# Mutating a minibinder against an IclR-ED domain

The binder covers a surface made of a β-strand and the helices on either side of it. The strand offers backbone hydrogen bonds, while the longer helix presents a hydrophobic face bordered by charged side chains. This surface belongs to the target, an IclR-ED domain-containing protein from Rhizobiaceae.

Target sequence: MGMRLPACCTASGRALLAAMTDEEVKTLYPDEKLPQVTKASTETRTELLAILAEARRKGYAVEKGGTRPHMHSYGARVINSQGRSTAGVAVMLYEGDATPDVESKVVTAVQELANRLSRFGQILA

Starting binder, 66 residues: MYFDYDTKKDVKPDSVSRETFQEIRREALRVLRENGLTTDITLYIWPADDGPPPSDDPIQINLRLN

Predicted complex (target, then binder):
């Protein structure tokens, strides 16, 4: 059975939201209380905005346990030749596999994959 | 703002051709292997058009690297 996941709780969604202004994010999430998926989900828009600021600084988004217990996710956004976001990409793996060495490789890989996907224009058009 | 996920099942939205889906899968495997990854990974791609994320389901691809 599939489970619906809010964009604010996923690494790919956070990567896309990080490309937006804080005011644009507030339009999408007009209430301070955010949708919760797990007990580890980010509870407030204020907390989310801080997470998004960190993702902007680092160039990738991280989400741990907020969508599924014991799962780690790393995300980046796909940008077309005009600088517009066309997708968010995330890699999710089990926390038991996410050693510091693997995490470093995953971060590099998700950013590289996002770069390669840019050549597809609108991936879902 | 919600997506449906199934961690053990690939998801291809109808708006994405089978050819595009397979090309994405092939590129993802190449990139992950080139970076030395050998664990099972689930890839999610959440489409956007330089605005609010759509409500549609993401592309989901389960990749076995071992």
């Amino acid at each position: 059975m599939g489970m619906r996941l809010p964009a604010c709780c996923t690494a790919s969604g956070r990567a896309l939201l990080a490309a937006m202004t804080d005011e644009e994010v507030k339009t999408l999430y007009p209430d301070e209380k955010l949708p919760q998926v797990t007990k580890a989900s980010t509870e407030t828009r204020t907390e989310l905005l801080a997470i998004l600021a960190e993702a902007r600084r680092k160039g990738y988004a991280v989400e741990k346990g907020g969508t599924r217990p014991h799962m780690h996710s790393y995300g980046a956004r796909v940008i077309n030749s005009q600088g517009r976001s066309t997708a968010g990409v995330a890699v999710m793996l089990y926390e038991g596999d996410a050693t510091p060495d693997v995490e470093s490789k995953v971060v590099t890989a998700v950013q590289e994959l996002a770069n390669r996907l840019s050549r597809f224009g609108q991936i879902l058009a | 703002m919600y997506f449906d996920y199934d961690t053990k099942k690939d998801v291809k939205p109808d708006s994405v051709s089978r050819e595009t889906f397979q090309e994405i899968r092939r590129e993802a495997l190449r990139v992950l292997r080139e970076n030395g990854l050998t664990t099972d990974i689930t890839l999610y791609i959440w489409p956007a058009d330089d605005g609010p994320p759509p409500s549609d389901d993401p592309i989901q691809i389960n990749l076995r690297l071992n």

All structures here are computed, and each outcome reflects a prediction about the interface, with no affinity measured. Every round mutates the baseline, the best design so far, and is compared with it.

At the start, the binder's second strand pairs with target G88, A90 and M92. Its helix lies along the target helix that runs through A109, L113 and F120, and the loop after the second strand passes target R84 and L16.

## The paired strand and surrounding loops

Round 1 combines Y44L and A48N, and predicted binding is essentially unchanged. Binder L44, in the second strand, keeps the tyrosine's backbone hydrogen bond to target A90 and its contact with M92. In the loop, N48 adds a hydrogen bond to the backbone of target S85, but binder D49 and D50 lose their salt bridges to target R84. The gains and losses may cancel.

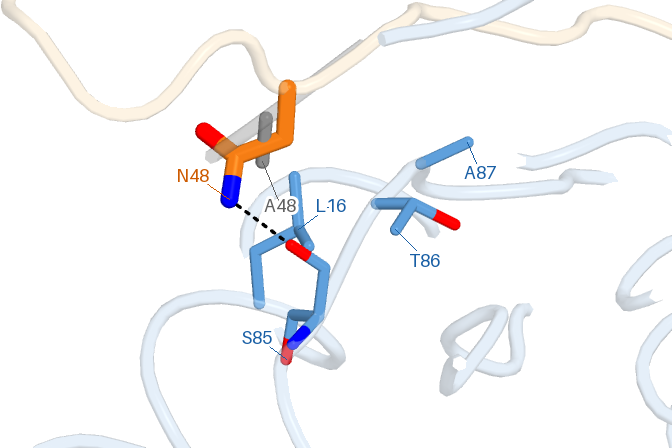
A48N beside target L16, S85, T86 and A87, with the old side chain in gray, the new one in orange and target residues in blue. In every panel, a dashed line is a polar contact in that particular model; a bond that most other predictions lack is treated as absent in the text.

In round 2, I59M leaves computed binding about level. The isoleucine, in the binder's third strand, rests against target L124, whereas methionine only grazes it. Binder T20 meanwhile meets target F120. A close fit to L124 seems dispensable.

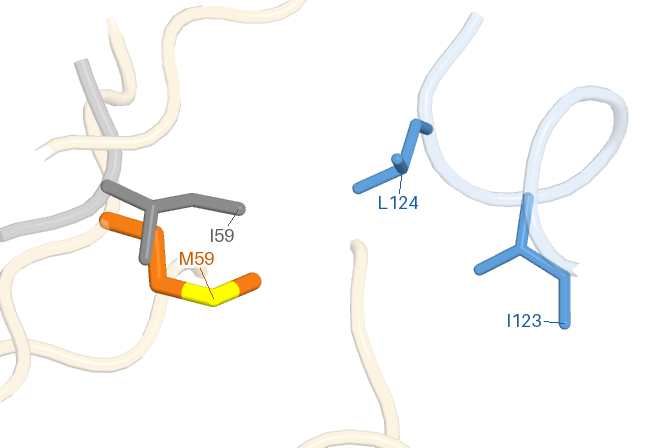
I59M with target I123 and L124.

Y5E and D50E, in round 3, make no real difference to predicted binding. Neither residue at loop position 5 holds on to the target. Binder D50 has a salt bridge to target R84 and hydrogen bonds to S85, and the longer glutamate keeps none of this despite its identical charge. These loop contacts appear to contribute little.

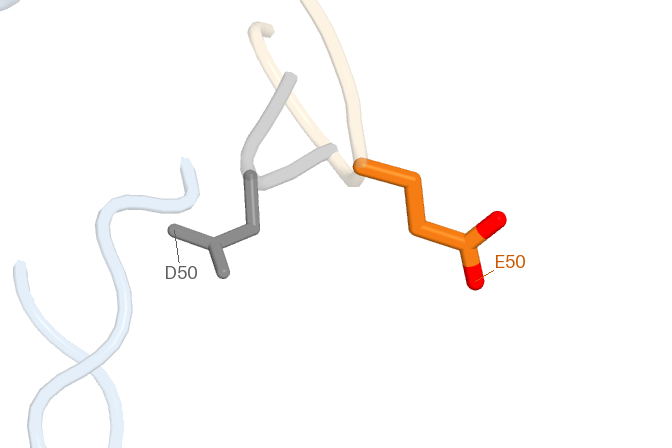
D50E, with the old binder superimposed on the new pose and no target residue near enough to draw.

Round 4 tries P52F, with little effect on computed binding. The loop proline touches target L28, and phenylalanine extends across A7, L16, L17 and M20 as well. An aromatic ring suits this nonpolar patch, but the salt bridge from binder D49 to target R84 disappears, and the wider coverage brings no net gain.

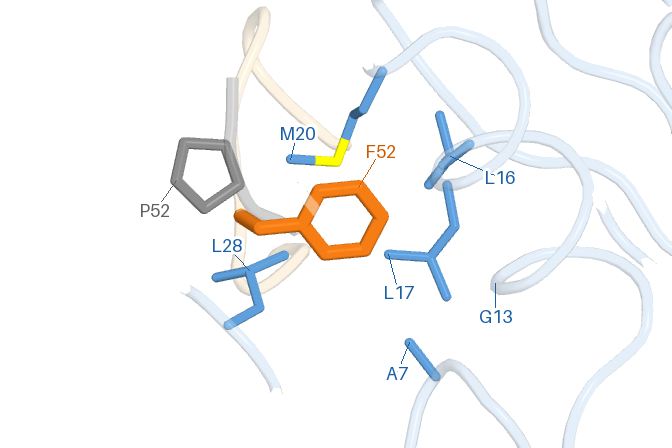
P52F among target A7, G13, L16, L17, M20 and L28.

## The helix and the flanking loops

With L32H and A48Q in round 5, computed binding goes down. On the binder helix, H32 sits more closely against target A109 than leucine does, but it brings a polar ring to a hydrophobic face. Q48 keeps alanine's contacts and leans on target T86. The binder also loses its T39 hydrogen bond to target D97 and its D49 salt bridge. Burying histidine could be costly, though either mutation may be responsible.

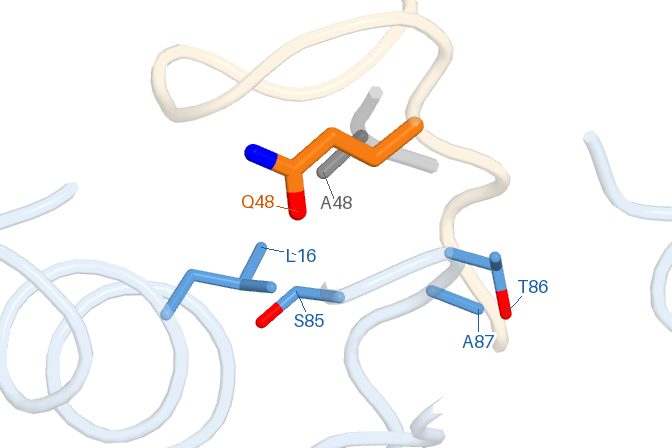
A48Q near target L16, S85, T86 and A87.

Predicted binding holds steady in round 6 with Y5L. The leucine reaches target M92, where the tyrosine has no lasting contact. This small hydrophobic addition is apparently too little to matter.

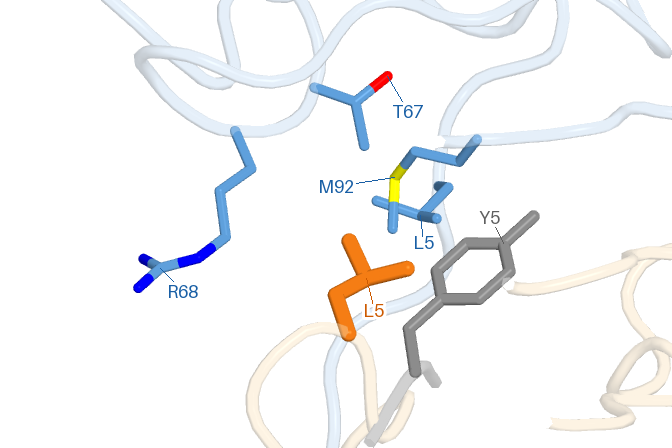
Y5L near target L5, T67, R68 and M92, with the old binder overlaid on the new pose.

Round 7 pairs D49Q with D50E, and predicted binding is again about the same. Both loop positions let go of the target, giving up the salt bridges to R84 and the hydrogen bonds to S85, while binder A48 settles against target T86. Exposed salt bridges compete with water, which may explain why they are so easily spared.

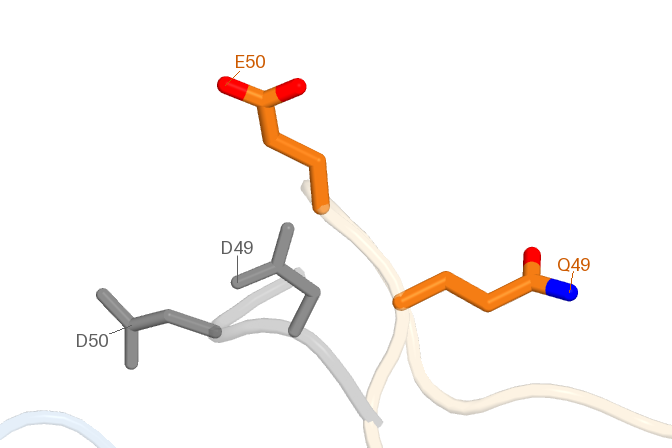
D49Q and D50E, with the old binder overlaid on the new pose and no target residue within drawing range.

Round 8 introduces L32F and P53I, and predicted binding is improved. Where binder L32 only brushes target A109, phenylalanine contacts V91, A109 and L113, spanning the target's strand and helix. In the loop, P53 skims target A7 and I53 finds no stable partner. Elsewhere, binder Y5 meets target M92 and P52 meets L17, while T39 leaves D97. Filling the hydrophobic space at position 32 is the likelier cause, although the two mutations are not separated. Both enter the baseline.

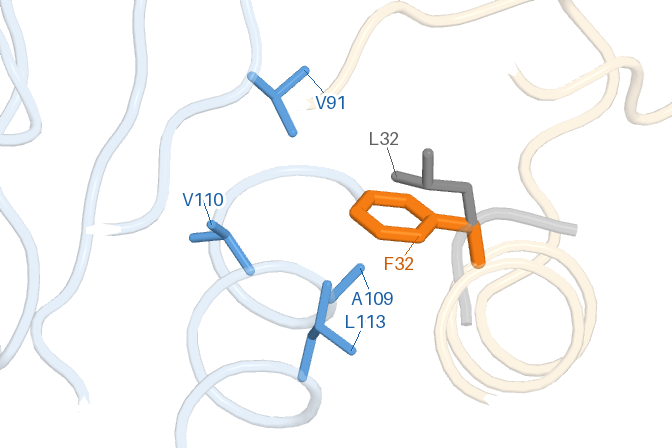
L32F with target V91, A109, V110 and L113.

## The loop after the helix and the strand edge

Computed binding goes down sharply in round 9, with L37E and I59Y. Binder L37, just past the helix, lies against target K105 and V106. Glutamate makes only glancing contact there, even with the lysine's opposite charge nearby. Y59 touches target L124 more fully than isoleucine does. Since position 59 tolerates methionine and gains contact here, the more plausible cause is trading leucine's hydrophobic cover for a charge.

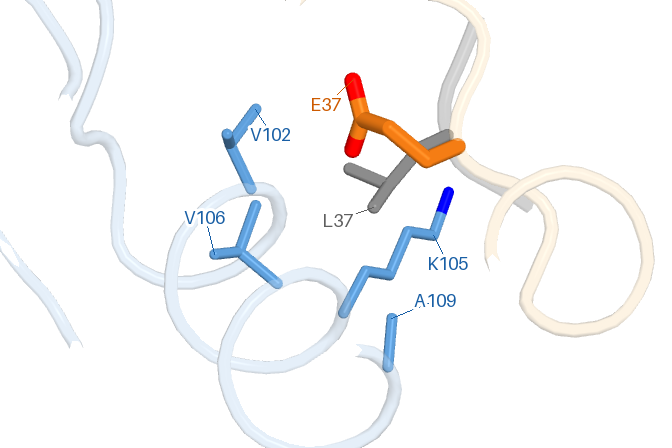
L37E beside target V102, K105, V106 and A109.

T42L, in round 10, leaves predicted binding near the baseline. In this baseline the strand threonine is only loosely against target A90, V91 and M92. With leucine, position 42 forms a backbone hydrogen bond to M92, and binder M1 and F3 pair with target L5 and M3. Binder I45 loses target L117, however, and D50 loosens from R84 and S85, so the changes may offset each other.

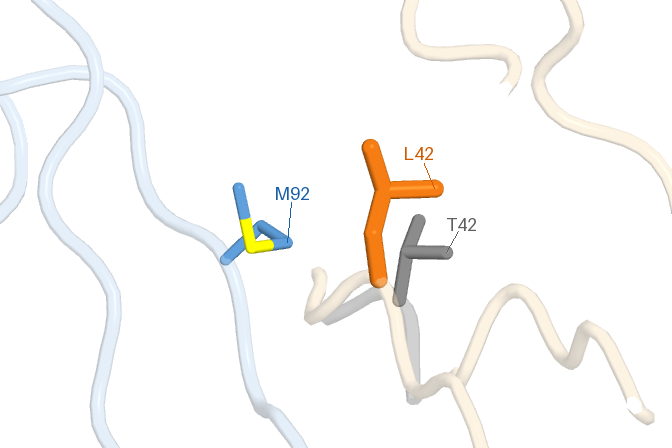
T42L next to target M92.

## The charged helix edge and the N-terminal segment

Round 11 makes E34D, and computed binding hardly moves. On the binder helix, E34 forms a salt bridge with target R116 but also lies near the negative charge of E112. The shorter aspartate reaches neither, plausibly removing an attraction and a repulsion together. Binder M1 and F3 again pair with the target backbone.

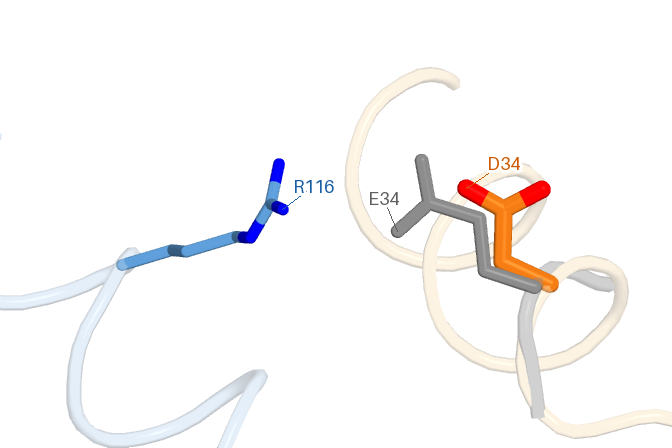
E34D and target R116.

For Y2W with A48W, in round 12, predicted binding is largely unchanged. In the binder's first strand, Y2 contacts target G2, M3 and L5 and hydrogen-bonds to the M3 backbone, whereas tryptophan makes only faint contact with M3, T67 and R68. W48 keeps the backbone bond to target T86 and extends to M20 and S85, while binder D50 loses its hold on R84 and S85. The loop has room for a large ring, but the pair brings no benefit.

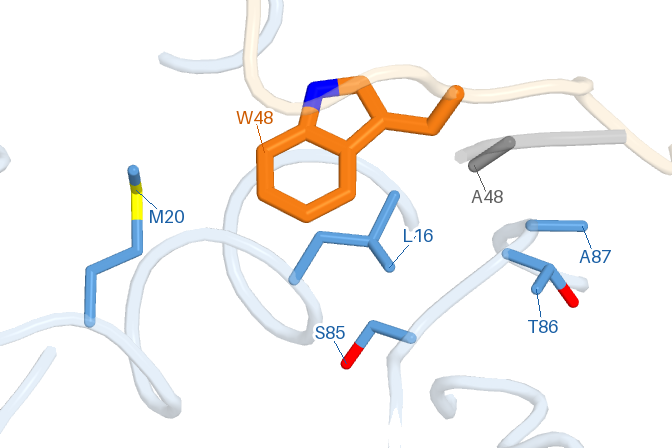
A48W with target L16, M20, S85, T86 and A87.

Y5F in round 13 has no appreciable effect on computed binding. In this baseline, binder Y5 hydrogen-bonds to target R68 and lies against R68, M71 and M92. Phenylalanine keeps the ring contacts with R68 and M92 and loses the rest, suggesting that the hydroxyl adds little.

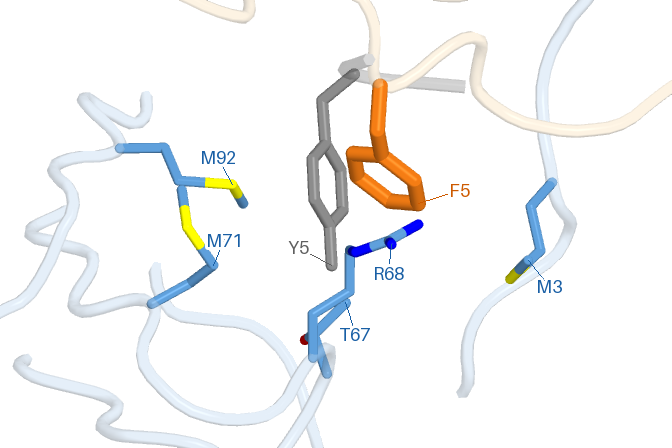
Y5F among target M3, T67, R68, M71 and M92.

Round 14 brings E23D and N35F, and predicted binding stays roughly where it is. Either acid at helix position 23 touches target F120. Binder N35 contacts target A109 and hydrogen-bonds to E112, and phenylalanine exchanges that bond for wider contact over T108, A109 and E112. The unfavorable charge pairings of binder R30 and E34 also disappear, without a net gain. This partly polar edge seems to accept either kind of side chain.

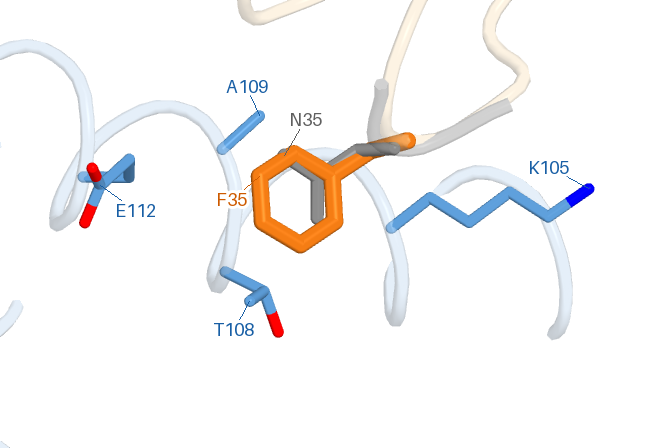
N35F against target K105, T108, A109 and E112.

## The second strand and the loop beyond it

In round 15, L43E and Y44L leave predicted binding greatly reduced. Binder L43 normally points at target L113, while Y44 pairs with the backbone of A90. Both positions lose their contacts, and the binder shifts on the target. Y44L is tolerated in round 1, albeit in a different background, so L43E is the stronger suspect. A carboxylate is poorly suited to the hydrophobic interior of the interface.

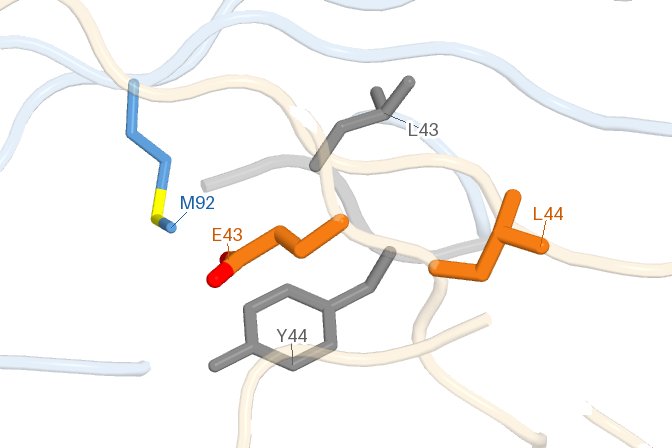
L43E and Y44L near target M92, with the old binder superimposed on the new pose.

Computed binding goes up in round 16 with P52E alone. The loop proline contacts target L17, M20 and L28, whereas glutamate only skims M20. Binder M1 and F3 gain backbone bonds to target L5 and M3, while binder I45 and A48 lose target L117 and L16. The same N-terminal pairing appears in rounds 10 and 11 without benefit, so the contacts do not clearly explain the gain. P52E joins the baseline.

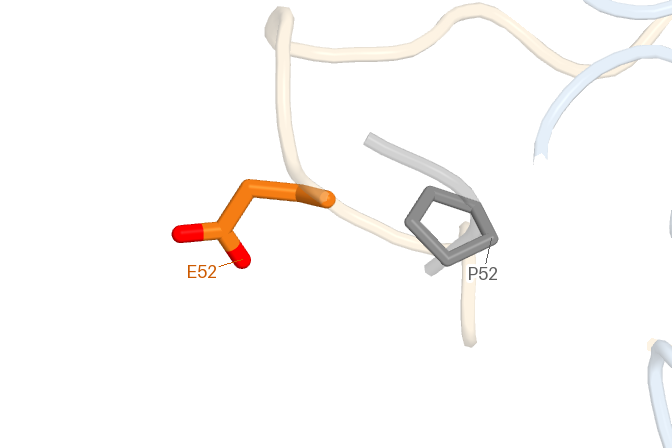
P52E, with the old binder overlaid on the new pose and no target residue close enough to show.

## The loops and the helix face

Round 17 tests T39E with A48L, and predicted binding is reduced. Binder T39 has no lasting contact, while glutamate reaches target V102 and D97, placing one acid near another. L48 keeps the backbone bond to target T86 and adds contact with L16, S85 and A87. At the far end, binder M1 comes away from target A7, S12 and G13. Charge repulsion or this N-terminal loss could be responsible, and neither mutation can be singled out.

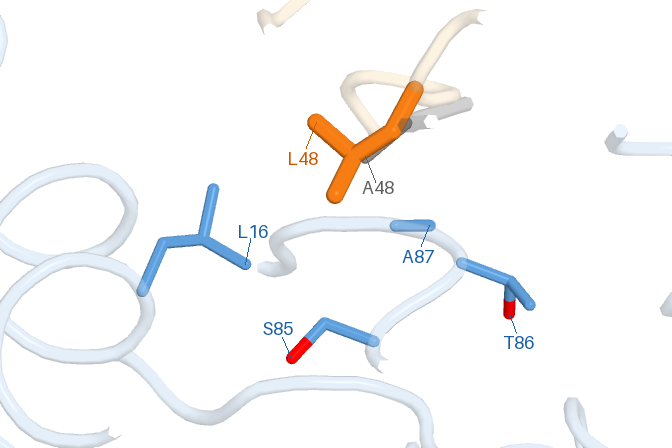
A48L beside target L16, S85, T86 and A87.

With D4N and F32A in round 18, computed binding goes down steeply. Binder D4 touches target G2, whereas asparagine just brushes R68. Alanine at position 32 loses all of phenylalanine's contact with target V91, A109 and L113, and the binder's N-terminal strand also loosens. An emptied hydrophobic space is the likely main cause, consistent with round 8, though D4N may contribute.

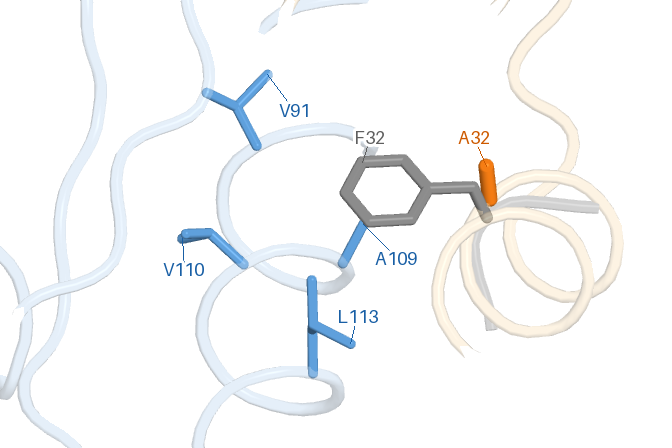
F32A with target V91, A109, V110 and L113.

## The resulting complex

The best design is the one from round 16, carrying L32F, P52E and P53I. Its predicted binding is greatly improved over the start, and its interface is modelled with confidence.

Final binder: MYFDYDTKKDVKPDSVSRETFQEIRREALRVFRENGLTTDITLYIWPADDGEIPSDDPIQINLRLN

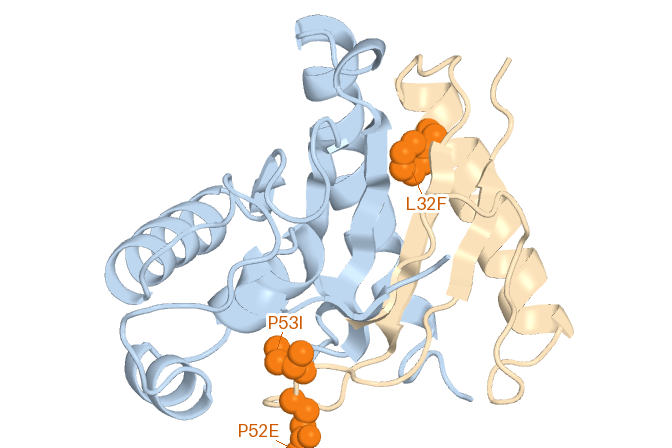
The whole final complex, with the target in pale blue, the binder in pale orange and the side chains that differ from the start as orange spheres.

## What the target wants

The predictions favor a hydrophobic center covering target V91, A109 and L113. Binder position 32 does best with a large nonpolar ring, alongside L43 against target L113 and L37 against K105 and V106. The evidence for each comes from paired mutations. Binder I24, A28, V31, I41 and I45 complete this surface but are not tested.

Backbone pairing holds the edges in the final model: binder Y44, W46 and A48 bond to target A90, G88 and T86, and binder M1 and F3 to target L5 and M3. Binder E27 meets target R116 and R119 with a complementary charge. At position 52, the predictions prefer glutamate to proline for reasons that remain unclear, and in the final model the neighboring I53 covers target A7, L17 and M20.

Binder positions 5, 34, 42, 49 and 50 tolerate the replacements tried, and no design with a larger side chain at 48 improves predicted binding. The predictions favor avoiding acids at 37 and 43, a small or polar residue at 32, and possibly an acid at 39 near target D97.